# Antibody Fv variants against NolR

The target is the nodulation protein NolR from the Rhizobium/Agrobacterium group.

Target sequence: MRIDTDFQEEARLLTLLANEKRLLIASLLLDNELNVGELAKRVGLSQSALSQHLARLREGNIVTTRRDAQTIYYSTMHYGVRKILSTLEEITDRSTKGLKAAS

Starting Fv, with heavy (HC) and light (LC) chains each numbered sequentially: VH: EVQLVQSGAEVKKPGSSVKVSCKASGYTTRHYIMHWVRQAPGQGLEWIGEIISVNDVTKYNQKFKDRATLTVDKSTSTAYMELSSLRSEDTAVYYCARKSLFSAEGMRYVWGQGTLVTVSS VL: DIQMTQSPSSVSASVGDRVTITCKASQSISVSLAWYQQKPGKSPKLLIYKRGNLASGVPSRFSDSGSGTDFTLTISSLQPEDFATYFCQQYFSLPWTFGGGTKVEIK

The predicted pose of the binder on its target:
């Protein structure tokens, strides 16, 4: 079987964000640096569970890290994440309006 | 555009509680972060806490953690801040500030108009 | 908690003047600082955040500079509508903390 069109990068990006916790993580990191402890509390995860999600996001080049002494801070400047979240907001607004009109 | 409309001014006695509402007018997403901030007369702003609508996770300024309670009613697009055991130094204008979680614009919060709470004997 | 020290507390200025307001953080906050304008009886209005990100509708006469601990808001040519109180806010960590404010008054 042969694939003539390469959507691997696009599919990888969507797969990395196709998770409720990773969506929330990405949203919180777009304009703020957060350490693992604070991020875990805000997402409602144990630090070990959060670390697994962060590892996936790091491997996908979604997030970056900065060390300050013994603390690691996470953030993201990823343009695709920014655009996808903005698009999801627009889509959710249309679905909510349609749902309310139907009720 | 989204506007936040807060409940009206209140006069309270020391030892009582106040519950300030913050309702989004117009159409808005259910996925947001809401902060509460107060400003005493002639003073700067002081952060009370935040609530994340998706999972109801709250974080409080340590100063208020035993007296403040933040809640969200998603069905009415209304957030609440309750402050108990009121003292005269709690006299302030209380503001809500809201940002959509899907918005990538970090500090672009929408602010409510403020609610004056006066605590006096 | 990160303390924000703002100066001056007030400025008496004329239309067309250059106004400079400073904030100093008690520890590094990188570039996680926001500037607000507040008029009497109104809620705060965001001007600039994350160094150089002007909020929608904010005129280009507003600019900022700094990183780490020392930050500056500049109004290059003061206009009649700019007479207000200005304050900074760090959002590097919770709790949010705010500068004490600078009242810009017309003379």

All structures and binding outcomes described here are computed, not measured.

## The heavy-chain loops and neighbouring light-chain positions

HC Tyr27Gly/Ser100His is predicted to be neutral, so the starting Fv remains the template. In CDR-H1, glycine gives up the tyrosine's packing against target Thr96. In CDR-H3, histidine rests against target Glu89 where serine makes a hydrogen bond. HC Phe102 also reaches target Leu23, which may offset these losses.

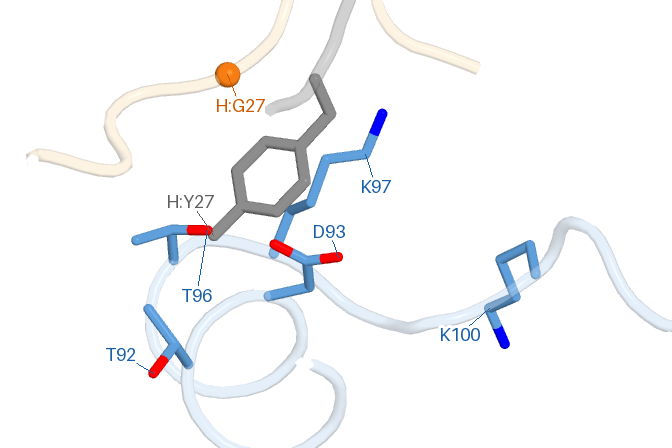
HC Tyr27Gly near target Asp93, Thr96 and Lys100, with the old side chain gray, the new residue orange and target residues blue. Only one of the repeated predictions is pictured each time, with dashes for its possible hydrogen bonds; the text counts only contacts that most of the models share.

HC Asn55Asp/LC Leu94Glu is expected to reduce affinity and is not kept. In the template, HC Asn55 in CDR-H2 hydrogen-bonds to the backbone of target Arg42 and Val43, while LC Leu94 in CDR-L3 grazes target Glu38 and Arg42. The variant cannot be placed reliably. Aspartate's inability to donate a side-chain hydrogen bond could be responsible, as could a new acid near target Glu38.

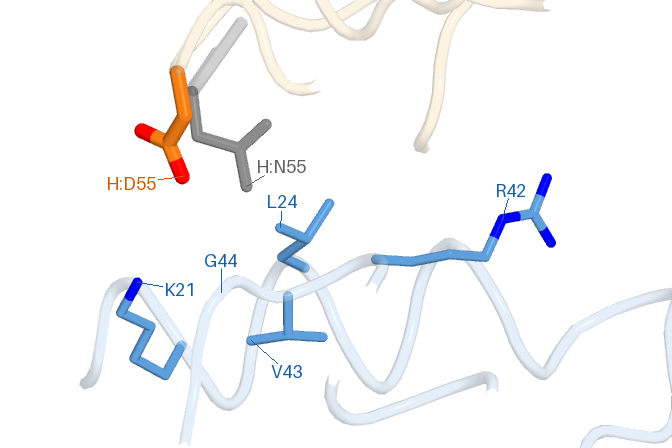
HC Asn55Asp, overlaid on the template's pose, near target Arg42, Val43 and Gly44.

For HC Phe102Val/LC Tyr91Trp the prediction is neutral, and the template stands. In CDR-H3, valine still meets target Leu85 and Glu89 but no longer reaches Leu88. In CDR-L3, tryptophan lies against target Asp31 and Asn32, which tyrosine only brushes. The Fv shifts, with HC Val54 replacing HC Leu101 against target Leu24 and HC Thr29 settling on Glu89, so gains and losses may cancel.

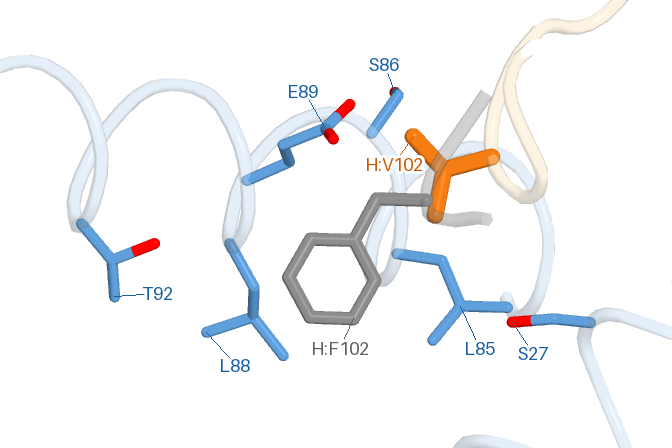
HC Phe102Val among target Leu85, Leu88 and Glu89.

LC Lys50Asn/Tyr91Ser is expected to leave affinity about the same and is set aside. CDR-L2 loses its salt bridge to target Asp31, and the serine only skims target Asn32. HC Leu101 loses its backbone hydrogen bond to target Ser27, which HC Phe102 now contacts, and HC Ala104 loses its packing against target Arg82. The lost interactions appear dispensable in this setting.

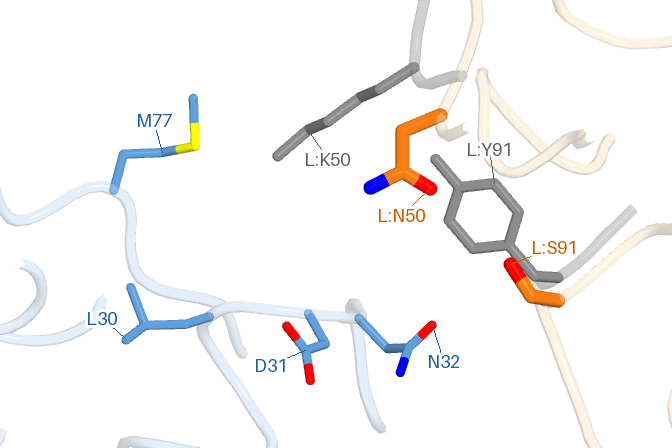
LC Lys50Asn/Tyr91Ser beside target Leu30, Asp31 and Asn32.

## CDR-H2 and the surrounding loops

HC Asn55Trp is predicted to be deleterious and is dropped. Tryptophan abandons the backbone of target Arg42 and Val43, instead hydrogen-bonding to target Glu20 and lying against it and Leu24. The Fv moves, and target Arg42 loses both its salt bridge with HC Glu50 and its packing with HC Ile52 and Val57. The bulky ring probably cannot fit the asparagine's site, and new contacts elsewhere do not appear to compensate.

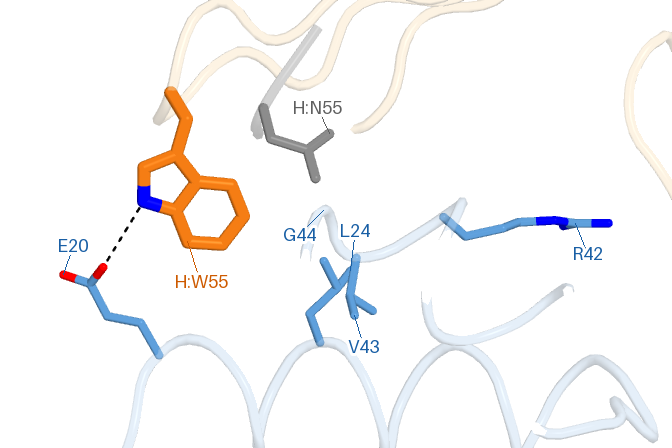
HC Asn55Trp with target Glu20, Leu24, Arg42 and Val43.

HC Glu50Gln/Gly106Glu is expected to reduce affinity sharply, so the template is retained. No dependable binding mode emerges. Glutamine lacks the charge for the salt bridge to target Arg42, and the new CDR-H3 glutamate could repel target Asp31, which the glycine lightly touches. Either substitution, or both, could account for the result.

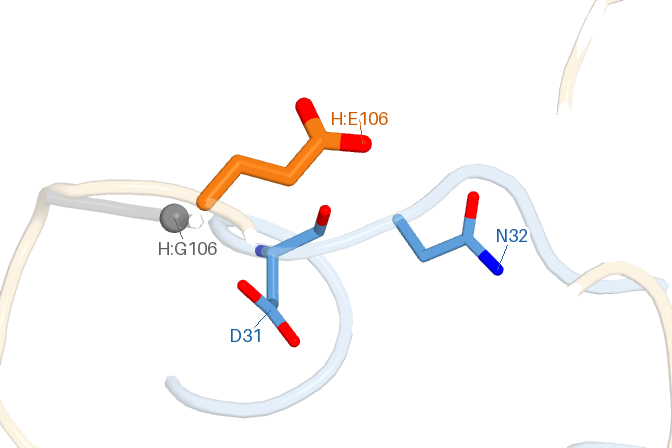
HC Gly106Glu with target Asp31 and Asn32.

HC Thr29Ser/Met34Ile, in CDR-H1, is predicted to be neutral and is not adopted. Threonine has only glancing contact with target Glu89, Thr92 and Asp93, and serine with Glu89 alone. Neither residue at HC 34 engages the target consistently. The backbone hydrogen bond from HC Leu101 to target Ser27 again disappears without evident cost.

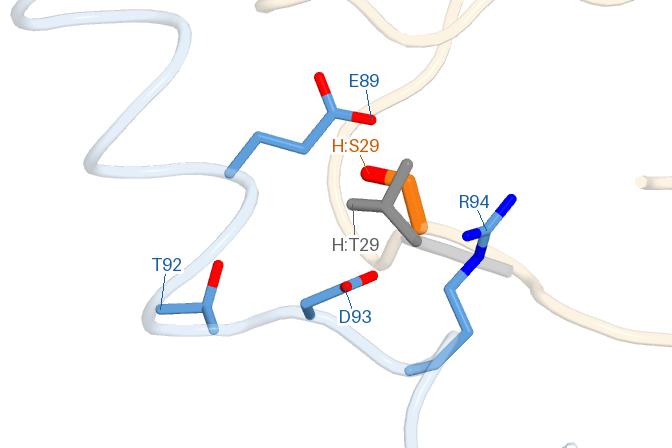
HC Thr29Ser near target Glu89, Thr92 and Asp93.

With HC Asn55Leu/LC Leu94Arg, the prediction is strongly deleterious, and the design is discarded. Its position on the target is uncertain. Leucine is close to asparagine in size but cannot reproduce its hydrogen bonds, while arginine at LC 94 may repel target Arg42. Aspartate, tryptophan and leucine together suggest that HC 55 needs a compact hydrogen-bond donor, although only tryptophan is tested alone.

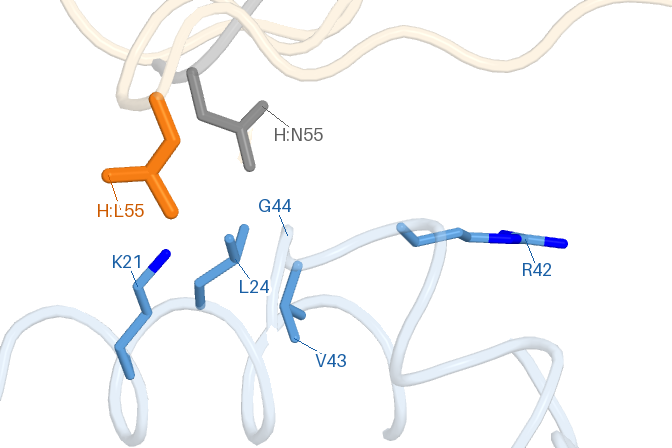
HC Asn55Leu, superimposed on the template's pose, near target Leu24, Arg42 and Val43.

## CDR-H3, CDR-L3 and their neighbours

HC Phe102Tyr/LC Phe92Leu is expected to enhance affinity and becomes the template. Tyrosine preserves the aromatic packing along the target helix at Leu85, Leu88 and Glu89. In CDR-L3, leucine keeps the contact with target Tyr73 and adds Glu33. HC Thr29 and Arg30 also settle against target Glu89 and Thr92, respectively. A closer overall fit may explain the gain, which cannot be assigned to either substitution alone.

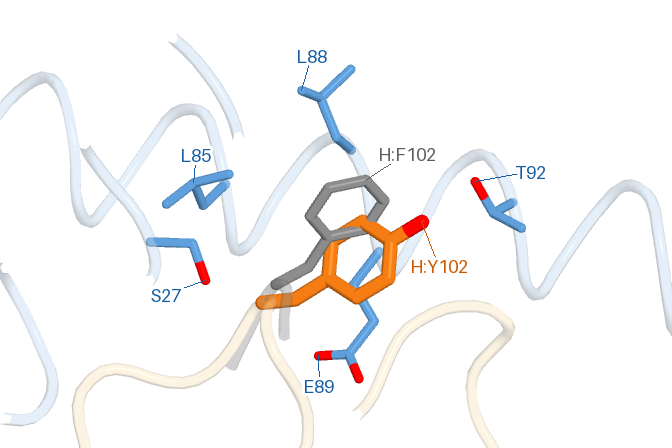
HC Phe102Tyr beside target Leu85, Leu88, Glu89 and Thr92.

HC Met107Arg/LC Leu94Gln is predicted to be neutral against this new template and is not carried forward. Where methionine hardly reaches target Asp31, the CDR-H3 arginine forms a salt bridge and a hydrogen bond through its own backbone. Glutamine exchanges leucine's packing against target Arg42 for a hydrogen bond. The added polar contacts may only repay the cost of removing water from these groups.

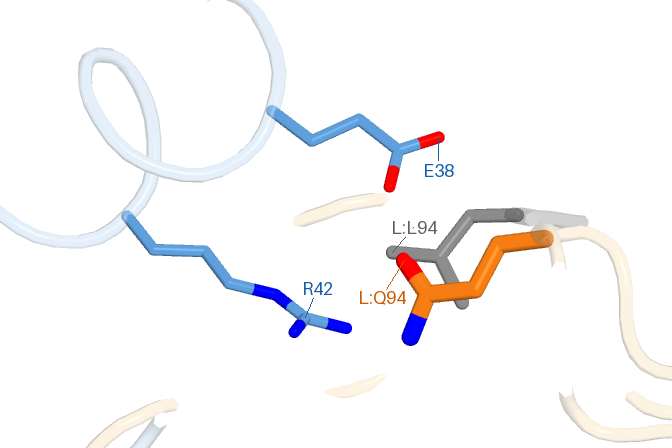
LC Leu94Gln near target Glu38 and Arg42.

HC Arg30Glu/LC Tyr91Arg is expected to reduce affinity, leaving the template unchanged. CDR-H1 loses the packing of Arg30 against target Thr92 and of Thr29 against target Glu89. In this template, LC Tyr91 rests on target Asn32 and hydrogen-bonds to it through the tyrosine's backbone, whereas arginine only brushes Asp31 and Asn32. Loosening at either site could matter, and glutamate may be a poor neighbour for the acidic stretch of target helix.

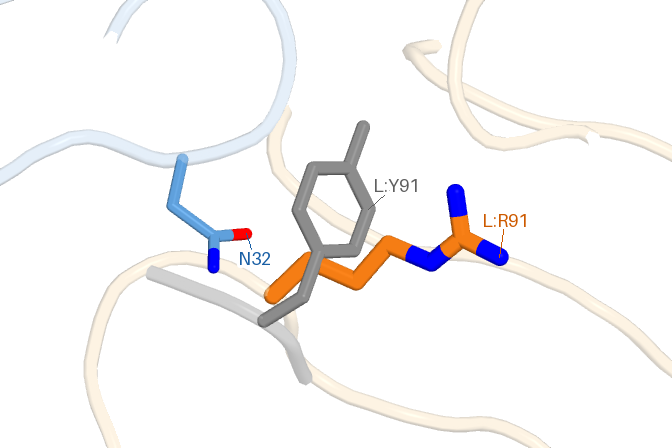
LC Tyr91Arg near target Asn32, with the template overlaid on the variant's pose.

HC Glu50Pro/Leu101Arg is predicted to be highly deleterious and is also dropped. The modelled complex is too uncertain to interpret directly. Proline removes the charge that pairs with target Arg42 and may distort the start of CDR-H2. Arginine puts a long, charged side chain where leucine meets the hydrophobic target Leu24. Their effects cannot be separated.

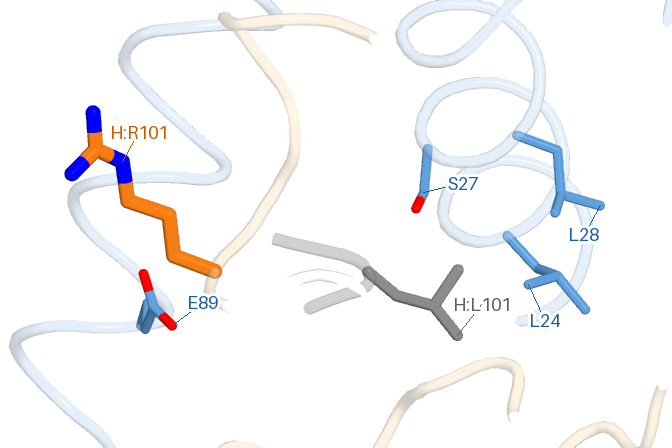
HC Leu101Arg, placed on the template's pose, with target Leu24, Ser27 and Leu28.

On its own, HC Leu101Asn is expected to reduce affinity greatly, so leucine stays. Asparagine leaves target Leu24 and Ser27 for Glu89. HC Tyr102 and Ser103 make new contacts along that helix, but HC Ser100 loses its hydrogen bond to target Glu89 and HC Arg30 leaves target Thr92. Earlier designs lose one or the other of leucine's contacts with no clear penalty, so its hydrophobic side chain may matter mainly for seating the whole loop.

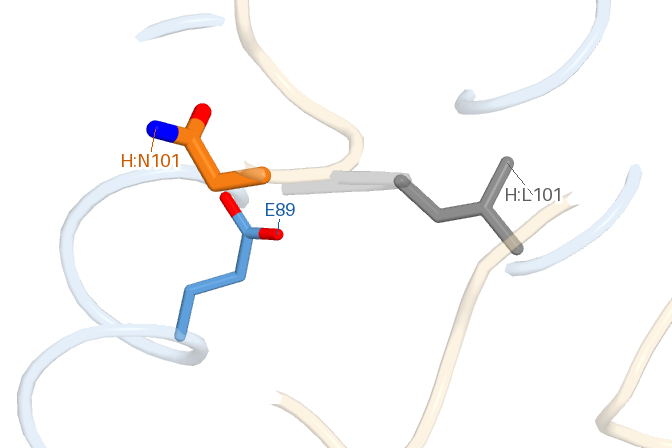
HC Leu101Asn beside target Glu89, with the template superimposed on the variant's pose.

## CDR-L1, CDR-H1 and the interface rim

LC Ser30Asn is predicted to be beneficial and joins the template. Serine in CDR-L1 scarcely reaches target Glu33 and Arg66. Asparagine hydrogen-bonds to the glutamate, in a loop, and lies against the arginine, on a strand. This substitution is tested alone, and its longer amide side chain plausibly closes a gap at this polar edge.

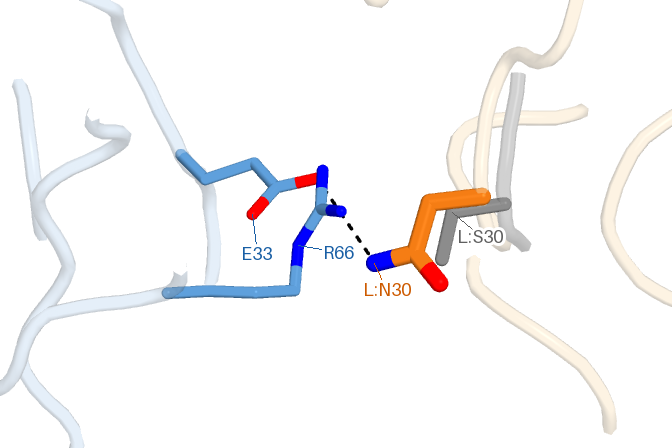
LC Ser30Asn with target Glu33 and Arg66.

HC Thr29Asn/LC Ser93Thr is expected to enhance affinity further and is adopted. Asparagine turns packing against target Glu89 into a hydrogen bond, pairing an amide donor with a carboxylate. The CDR-L3 threonine grazes target Glu38, where serine has no stable contact. The HC Gly106 backbone gains a hydrogen bond to target Asp31, while LC Tyr91 loses its packing against target Asn32. The new hydrogen bonds may explain the gain, but neither substitution is isolated.

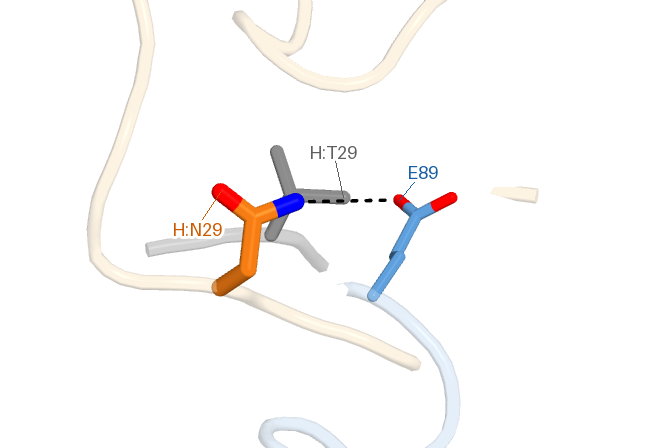
HC Thr29Asn beside target Glu89.

## The whole interface

The best design carries HC Thr29Asn/Phe102Tyr and LC Ser30Asn/Phe92Leu/Ser93Thr. Its interface is modelled with confidence, and it is predicted to bind far better than the starting Fv.

Its sequence: VH: EVQLVQSGAEVKKPGSSVKVSCKASGYTNRHYIMHWVRQAPGQGLEWIGEIISVNDVTKYNQKFKDRATLTVDKSTSTAYMELSSLRSEDTAVYYCARKSLYSAEGMRYVWGQGTLVTVSS VL: DIQMTQSPSSVSASVGDRVTITCKASQSINVSLAWYQQKPGKSPKLLIYKRGNLASGVPSRFSDSGSGTDFTLTISSLQPEDFATYFCQQYLTLPWTFGGGTKVEIK

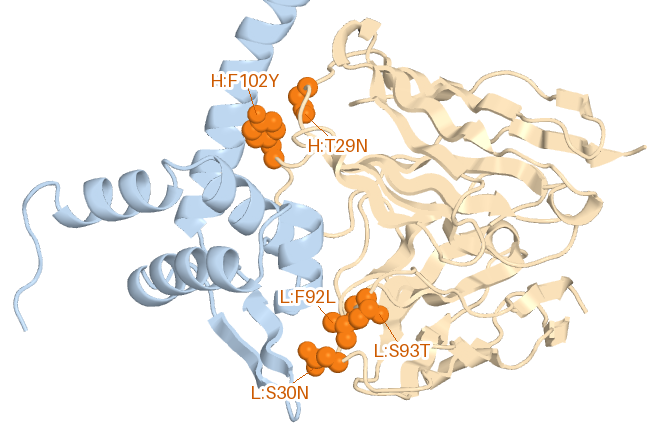
The final complex, with NolR pale blue, the Fv pale orange and side chains that differ from the start as orange spheres.

The predictions favor a binder that surrounds target Arg42, with an acid at HC 50, hydrophobic side chains at HC 52 and 57, and asparagine at HC 55 to bond with the target backbone. In CDR-H3, they favor leucine at HC 101 against target Leu24 and Ser27. Tyrosine at HC 102 suits target Leu85, Leu88 and Glu89, although valine is tolerated in one paired design.

Around this core, the favored residues are mostly uncharged: HC Tyr27, Asn29 and Ser100 hydrogen-bond to target Glu89, LC Asn30 does so to target Glu33, and LC Leu92 covers target Glu33 and Tyr73. Designs that add or remove a salt bridge to target Asp31 show little predicted change.

The clearest things to avoid are a bulky ring at HC 55 and a polar replacement for HC Leu101. On the weaker evidence of paired substitutions, the predictions also disfavor losing the acid at HC 50 or the donor at HC 55, placing an acid at HC 30 or 106, and introducing arginine at LC 91 or either charge at LC 94.